Edits to a minibinder against a SnoaL-like domain from Enterobacterales

The surface covered by the binder is mostly helical, with a few strand and loop residues around it. Much of it is nonpolar, built from proline, alanine, methionine and the ring of a tyrosine. Around these lie polar and charged groups: glutamine, histidine, glutamate, aspartate, arginine and lysine. A binder therefore has to offer nonpolar side chains to the middle of the patch and suitable polar or charged partners nearby. The target is a SnoaL-like domain-containing protein from Enterobacterales, and the binder is a minibinder of 74 residues. Everything told here, structures and outcomes alike, was computed; nothing was measured at the bench.

Target sequence: MNENPSIAVVLDALQRVVACSQHQPALIAELFSEDYRQQVDGKALDYAQFMQHMALLKQLTRSMALDIIAVAGQGEAVLTHHQVRVEKRDGGRSLVKVLAHFTVRDGKICACDELTQLLEGEHGDRDLGSRVSA
Starting binder sequence: NLLKNYRLERSSFPIDGDLREYAITVIMGRKKRHLFLYEENGKYYVIFKGKTYEVSKEEFERVLNGEVDEWLRR

Predicted complex (target, then binder):
């Protein structure tokens, strides 16, 4: 077997959780471990804050489309270069470049450390990847 | 006196339309356990240890009020 199963877990989460227009708390609980920690541009979120972030993100957006540019994995570490095209409910659009380092343990994501760059959109969209309050 | 086995923190998520979502964080020393609660299409749910349970409105409200001991024993 030549595939890294951690890559498959991360791609599954990006496609089913991030690139879905609906907030899916049950799916998040299935794919992310309870000790999950996220860093986005130096801003830390724990598991509960991540769930809150996803809820808010789906309230503010009509759709999110994923473009995976590159992925690499070694052991439990998965690195991705991807972009997210966001269509906001207010009609605005954003394109966000993401470089991310995921850690996968026991088939679940337990950590993500990412940097984001707004490529297109309004200046206020710079924190879309980490916003937990309106 | 010995410290209690745990303490609770409650957070609520923004409400837009019909979605209501809450988190109960159970803090046991350095470890945390979470109960997520959400209402969808007139039904009530608790997520615990990665599993989703449909619950009665009464049980949903008990968990929101911090009555979690039965859940922690699961």
């Amino acid at each position: 077997m030549n595939e890294n199963p951690s890559i498959a877990v991360v791609l599954d989460a990006l496609q089913r959780v991030v690139a879905c227009s609906q907030h899916q708390p049950a799916l998040i609980a299935e794919l992310f471990s309870e000790d999950y920690r996220q860093q986005v541009d130096g801003k830390a979120l724990d598991y509960a804050q991540f769930m809150q972030h996803m809820a808010l993100l789906k309230q503010l957006t009509r759709s999110m489309a994923l473009d995976i540019i590159a992925v690499a994995g070694q052991g439990e570490a998965v690195l991705t270069h991807h972009q997210v095209r966001v269509e906001k409910r207010d009609g605005g659009r954003s394109l966000v470049k993401v470089l991310a380092h995921f850690t996968v343990r026991d088939g679940k994501i337990c950590a993500c450390d990412e940097l984001t760059q707004l490529l297109e959109g309004e200046h206020g969209d710079r924190d879309l990847g980490s916003r937990v309050s309106a | 006196n010995l410290l209690k086995n745990y303490r609770l923190e409650r957070s609520s998520f923004p409400i837009d339309g019909d979605l209501r979502e809450y988190a109960i964080t159970v803090i046991m020393g350095r470890k945390k356990r979470h109960l997520f609660l959400y209402e969808e299409n007139g039904k009530y749910y608790v997520i615990f240890k990665g599993k989703t349970y449909e619950v009665s409105k009464e049980e949903f409200e008990r968990v929101l009020n911090g009555e979690v001991d039965e859940w922690l024993r699961r």

In the starting model, the binder met the target mainly through its strands. On strand 1, binder Phe13 lay against target Met51 and Gln52, and Pro14 against target Leu56. On strand 3, binder Arg33 formed a salt bridge with target Glu34, His34 sat beside target Glu34 and Tyr47, and Phe36 covered target Tyr47, Ala48 and Met51. Binder Tyr38 and Ile47 both reached target Pro25. On strand 2, binder Glu21 hydrogen-bonded to target His23. This design was the parent at the outset, and a new design replaced the parent only when it was predicted to be better.

Trial 1 combined p.Ile47Tyr, p.Gly50Val and p.Thr52Ile in the binder. Ile47, on strand 4, had packed against target Pro25 and Ala29; Gly50, in a loop, had only grazed target Ala29, Glu30 and Lys108; and Thr52, on strand 5, had rested on target Ala26. The triple edit came out behind in the prediction, and the parent stayed. The new model was too uncertain for its contacts to be read. All three side chains grew, so crowding is a possible cause, but the trial cannot say which edit mattered.

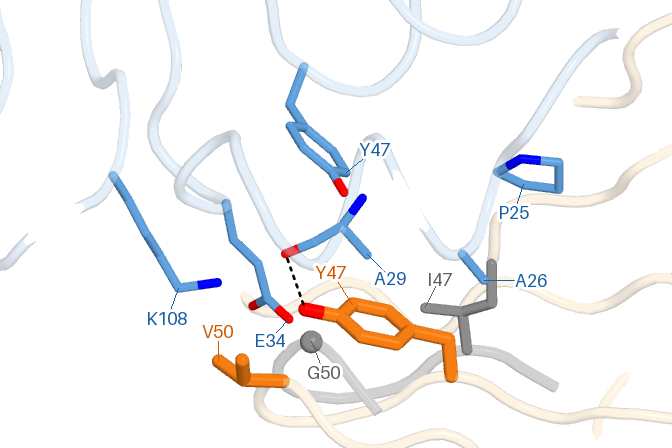
Binder edits p.Ile47Tyr and p.Gly50Val near target Pro25, Ala29 and Lys108, with the old side chains in gray, the new ones in orange and the target's residues in blue. Throughout, dashed lines are the polar contacts of just the one model drawn; only those that persist from model to model count as bonds in the text.

Trial 2 made one edit on strand 3, p.Arg33Met. The binder's arginine had formed a salt bridge with target Glu34. In the prediction the edited design came out behind its parent, which was kept. No reliable placement of Met33 emerged. The likely reason is charge: methionine has none, so it cannot replace the salt bridge to the glutamate.

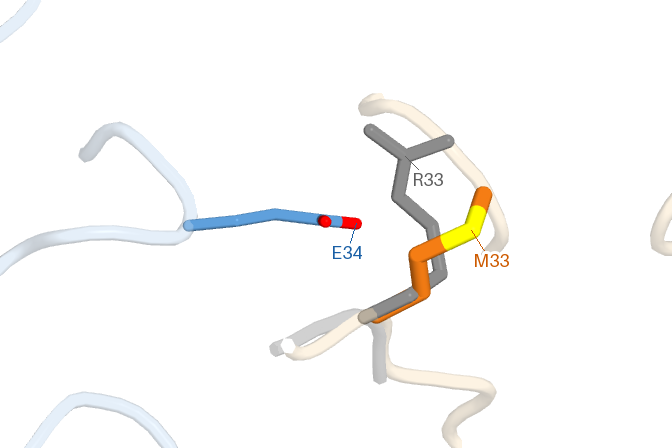
Binder edit p.Arg33Met beside target Glu34.

Trial 3 brought together p.Phe13Leu, p.Arg33Lys and p.Phe36Tyr. In the parent, binder Phe13 packed on target Met51 and Gln52, Arg33 paired with target Glu34, and Phe36 covered target Tyr47, Ala48 and Met51. Again the prediction put the new design behind, and the parent was unchanged. The modelled complex was not trustworthy enough to give new contacts. Lysine keeps the positive charge at position 33, so loss of charge cannot be the explanation there; the smaller Leu13 or the added hydroxyl of Tyr36 may have hurt, but the edits were not separated.

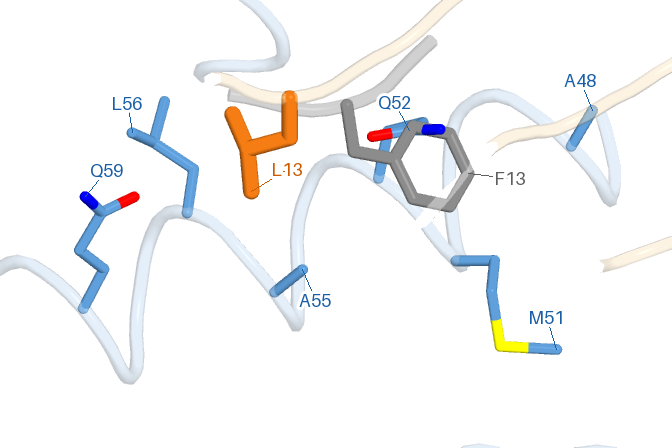
Binder edit p.Phe13Leu near target Met51, Gln52, Ala55 and Leu56.

Trial 4 tested p.Pro14Val on strand 1. The proline had packed on target Leu56, while its backbone hydrogen-bonded to target Gln59. The valine version came out level with the parent, near enough, and was not carried forward. Val14 kept the backbone bond to Gln59 but lost the packing on Leu56. Elsewhere, binder Ser11 gained a hydrogen bond to target Gln52, and Phe13 lost its contact with Met51. These gains and losses may roughly have cancelled out.

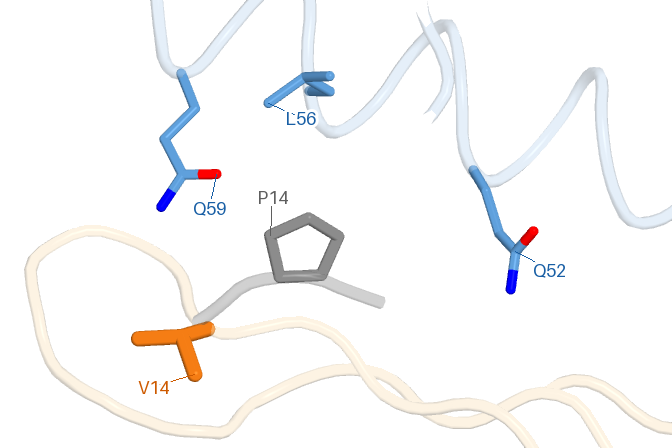
Binder edit p.Pro14Val near target Gln52, Leu56 and Gln59.

Trial 5 changed strand 2 with p.Glu21Leu. The glutamate had hydrogen-bonded to target His23. The result was a design that came out behind in the prediction, so the parent remained. Its contacts could not be assigned with confidence. Leucine's side chain cannot form hydrogen bonds, which probably left His23 without its partner.

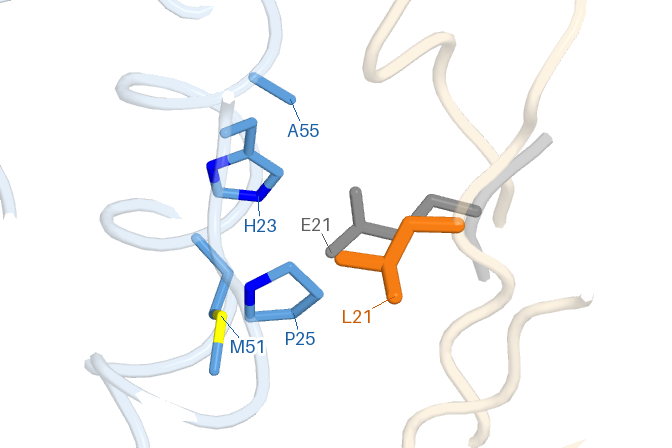
Binder edit p.Glu21Leu near target His23 and Pro25.

Trial 6 returned to strand 1 with p.Phe13Arg. The parent's phenylalanine lay against target Met51 and Gln52. With arginine there, the binder came out behind in the prediction and was set aside. The model gave no dependable position for the new side chain. A charged group is a poor match for the nonpolar side of Met51, which is the probable difficulty.

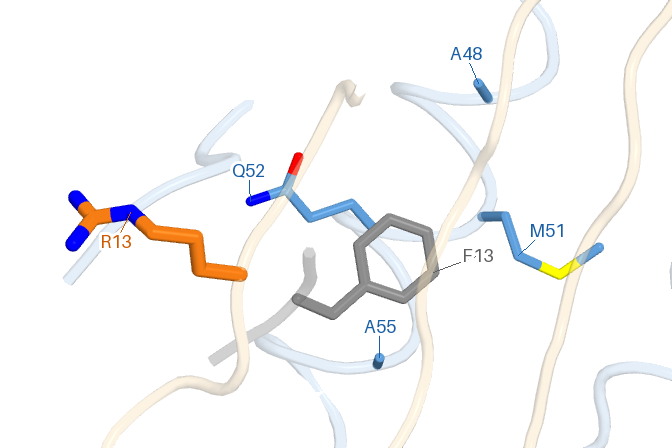
Binder edit p.Phe13Arg near target Ala48, Met51, Gln52 and Ala55.

Trial 7 introduced p.His34Tyr on strand 3. The histidine had packed on target Glu34 and Tyr47, with one hydrogen bond to Glu34 from its backbone and another besides. This design came out ahead in the prediction and became the new parent. Tyr34 kept the backbone bond and the packing on Glu34 and Tyr47, lost the other hydrogen bond, and added contact with target Ala48. Its larger aromatic side chain probably covers more of the nonpolar surface, making up for the lost bond.

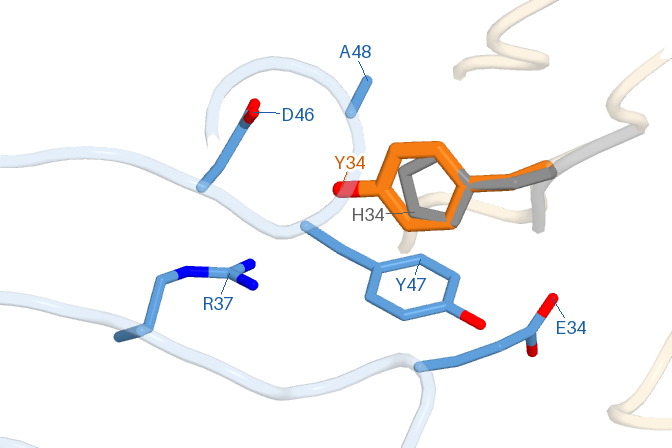
Binder edit p.His34Tyr near target Glu34, Tyr47 and Ala48.

Trial 8 kept Tyr34 and added p.Arg20Met on strand 2, p.Lys49Arg in a loop and p.Asn65Arg on the helix. Neither Arg20 nor Asn65 had a lasting contact with the target, and Lys49 only brushed target Glu34. The trio came out ahead in the prediction, and all three edits were carried forward. Yet the contacts at these positions did not change: Arg49 still only brushed Glu34, and Met20 and Arg65 touched nothing consistently. The contacts do not explain the gain, nor does the trial show which edit produced it.

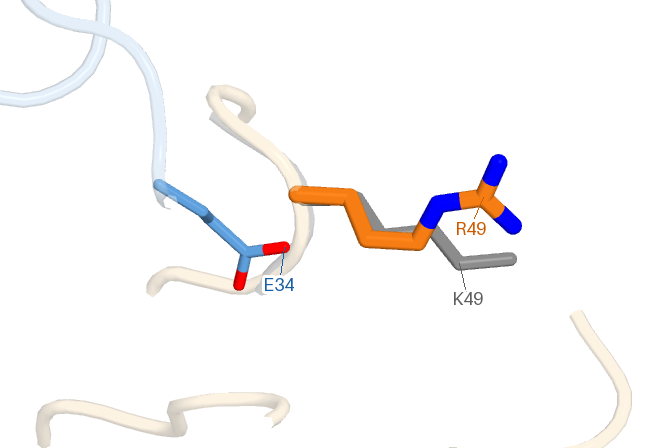
Binder edit p.Lys49Arg near target Glu34.

Trial 9 joined p.Asp16Arg, p.Glu21Ile and p.Lys51Arg. In the current parent, Glu21 hydrogen-bonded to target His23 and also packed on target Pro25, while Asp16 and Lys51 had no steady contact. The combination came out far behind in the prediction, leaving the parent in place. Nothing firm could be read from the new interface. Isoleucine cannot replace the glutamate's hydrogen bond, a plausible part of the loss, though the charge reversal at position 16 could also have contributed.

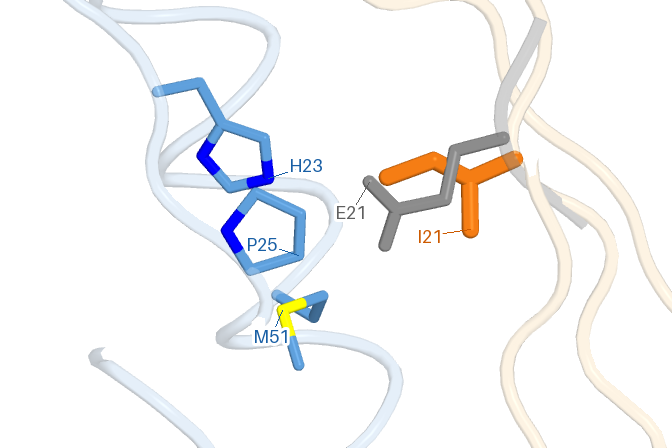
Binder edit p.Glu21Ile near target His23, Pro25 and Met51.

Trial 10 combined p.Phe13Leu, p.Lys32Arg and p.Tyr34Phe. Phe13 now packed on target Met51, Gln52 and Ala55; Lys32 formed a salt bridge with target Asp46; and Tyr34 packed on target Glu34, Tyr47 and Ala48 while its backbone bonded to Glu34. This design came out far behind, and the parent stood. Leu13 lost Met51, Arg32 had no steady contact, and Phe34 kept its packing but not the backbone bond. Several interactions weakened together, which may account for the size of the drop, but no single edit can be blamed.

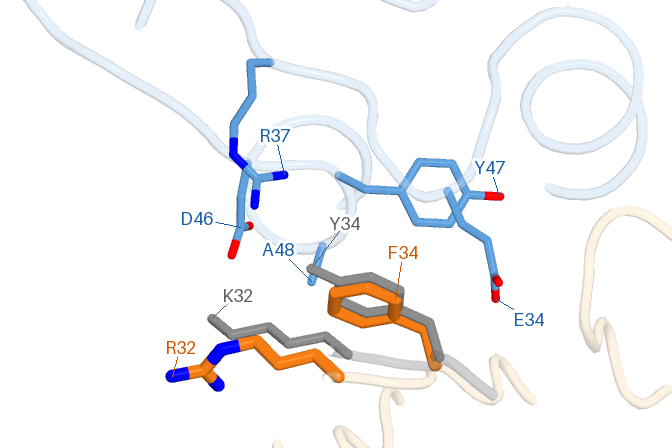
Binder edits p.Tyr34Phe and p.Lys32Arg near target Glu34, Asp46, Tyr47 and Ala48.

Trial 11 made p.Ile47Arg alone on strand 4. The isoleucine had packed on target Pro25. The arginine design came out far behind in the prediction and was dropped. Where Arg47 would sit could not be settled. Placing a charge where a nonpolar side chain had met a proline is the likely fault.

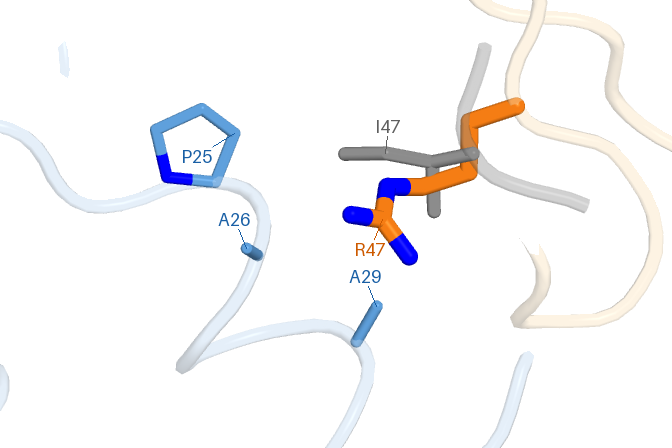
Binder edit p.Ile47Arg near target Pro25, Ala26 and Ala29.

Trial 12 changed three contact residues: p.Phe13His, p.Tyr34Met and p.Phe36Leu. Phe13 had covered target Met51, Gln52 and Ala55; Tyr34 had met target Glu34, Tyr47 and Ala48; and Phe36 had packed on target Tyr47, Ala48 and Met51. Far behind the parent is where this version came out, and it was not kept. The prediction offered no secure contacts for any of the three. Together the edits removed two aromatic rings and made the third more polar, which probably weakened the packing, though their separate effects are unknown.

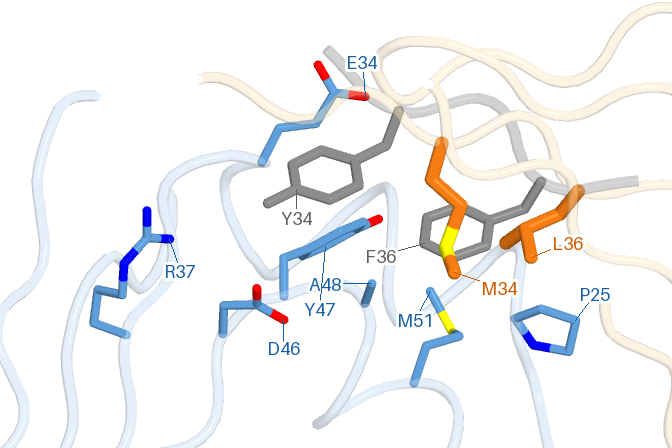
Binder edits p.Tyr34Met and p.Phe36Leu near target Glu34, Tyr47, Ala48 and Met51.

Trial 13 repeated p.Glu21Leu, now in the improved parent. Here Glu21 both hydrogen-bonded to target His23 and packed on target Pro25. The design came out behind once more, and the parent was retained. This time the contacts were readable: Leu21 still packed on Pro25 but had no bond to His23. Binder Ile15 gained contact with His23, and Thr52 lost its contact with target Ala26. The missing hydrogen bond is the simplest explanation.

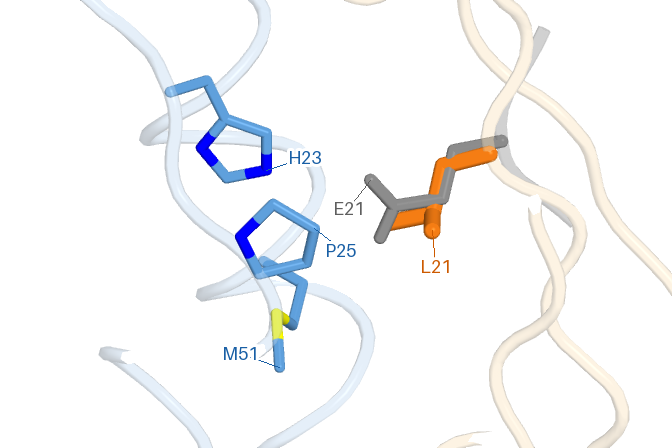
Binder edit p.Glu21Leu, in the later parent, near target His23 and Pro25.

Trial 14 put p.Phe13Tyr, p.Phe36Met and p.Ile47Met together. The original residues packed on target Met51, Gln52 and Ala55; on Tyr47, Ala48 and Met51; and on Pro25, respectively. The prediction had the triple edit come out far behind, so nothing was carried forward. The new side chains could not be placed reliably. Three packing positions were disturbed at once, a likely source of trouble, and the trial does not tell them apart.

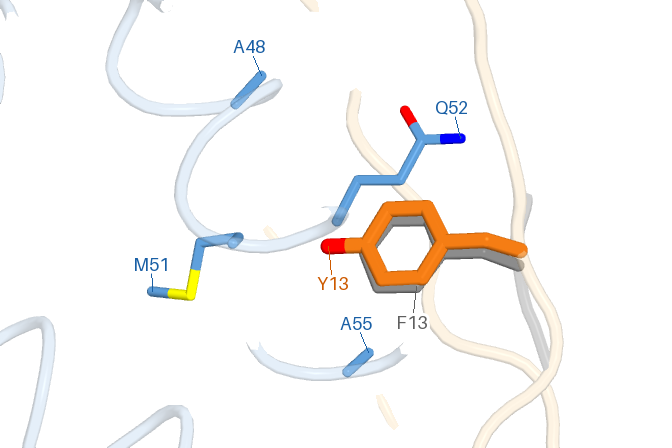
Binder edit p.Phe13Tyr near target Ala48, Met51, Gln52 and Ala55.

Trial 15 combined p.Phe13Gln, p.Tyr38Phe and p.Ile47Leu. Phe13 had packed on target Met51, Gln52 and Ala55, while Tyr38 and Ile47 had both packed on target Pro25. The new design came out behind, and the parent was kept. Gln13 lost Met51 but touched Leu56, Phe38 kept Pro25, and Leu47 kept Pro25 and added Ala29. Elsewhere, the backbone bonds from binder Pro14 to target Gln59 and from Tyr34 to Glu34 disappeared, as did Thr52's contact with Ala26, and Lys32 came near the like charge of target Arg37. Those losses probably outweighed the added packing.

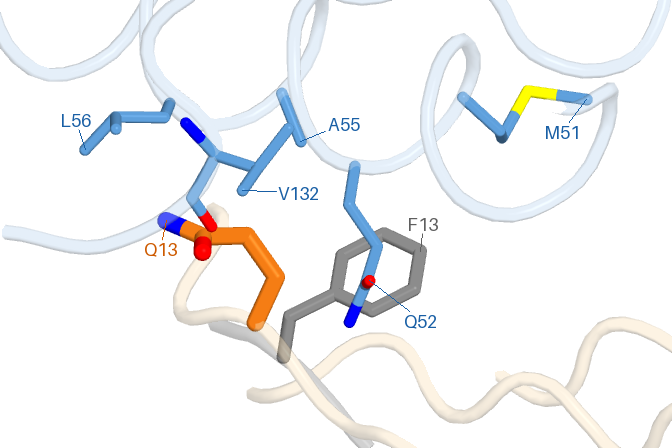
Binder edit p.Phe13Gln near target Met51, Gln52, Ala55 and Leu56.

Trial 16 made p.Phe13Trp on its own. The phenylalanine had packed on target Met51, Gln52 and Ala55. The tryptophan design came out far ahead in the prediction and became the parent. Trp13 packed on Met51 and Gln52, with Ala55 no longer among its contacts, so the list of contacts alone does not explain the large gain. Tryptophan's larger aromatic surface may suit Met51 better.

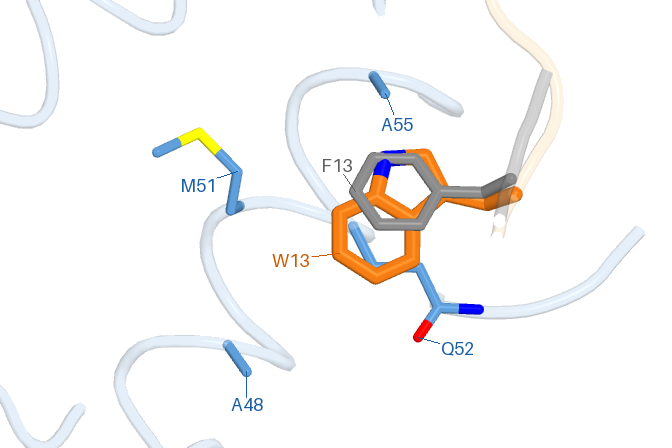
Binder edit p.Phe13Trp near target Ala48, Met51, Gln52 and Ala55.

Trial 17 tried p.Asp16Leu on strand 1. The aspartate had barely met target Gln59. The leucine design came out about even with the parent, which was kept. Leu16 packed on target Gln59 and Arg89, but both are polar residues, so the added nonpolar contact may have been worth little.

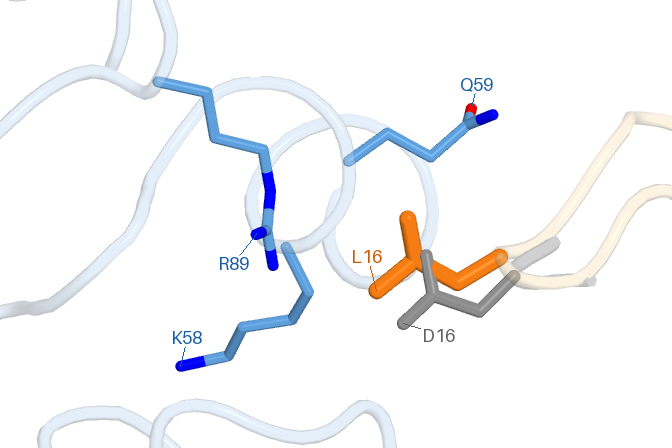
Binder edit p.Asp16Leu near target Lys58, Gln59 and Arg89.

The best design overall was therefore the one from trial 16, predicted to be far better than the start. It carries p.Phe13Trp, p.Arg20Met, p.His34Tyr, p.Lys49Arg and p.Asn65Arg, and its interface was modelled with confidence.

Final binder sequence: NLLKNYRLERSSWPIDGDLMEYAITVIMGRKKRYLFLYEENGKYYVIFRGKTYEVSKEEFERVLRGEVDEWLRR

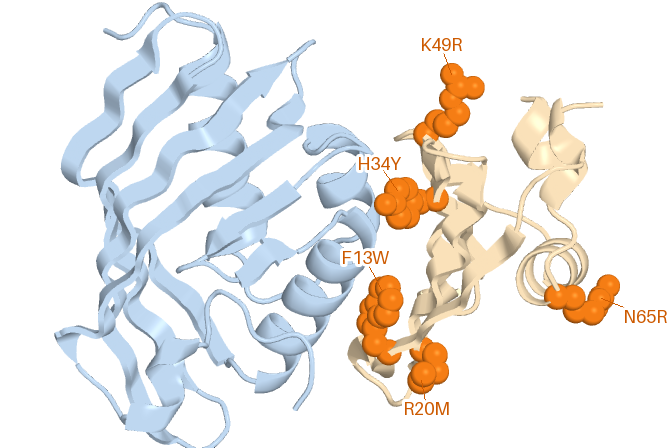
The whole final complex, with the target in pale blue, the binder in pale orange and the side chains that differ from the start as orange spheres.

For this target, the predictions favor a large nonpolar aromatic residue at binder position 13, against target Met51 and Gln52. Tryptophan was best there and arginine alone did poorly; leucine, histidine, tyrosine and glutamine appeared only in losing combinations, so their own effects remain uncertain. Position 34 favors tyrosine over histidine, beside target Glu34, Tyr47 and Ala48. Position 33 favors arginine over methionine, to pair with Glu34; lysine was never tested alone. Position 21 favors glutamate, which can both bond to target His23 and pack on Pro25, and leucine fell behind in both parents.

Position 47 favors a nonpolar side chain such as isoleucine near target Pro25, and a charge there is best avoided. Keeping phenylalanine at position 36, over target Tyr47, Ala48 and Met51, is the cautious choice, since every replacement fell behind, though always alongside other edits. Positions 14 and 16 look more tolerant: valine and leucine, respectively, changed little. The joint gain from the edits at positions 20, 49 and 65 is worth keeping, but its cause is unresolved.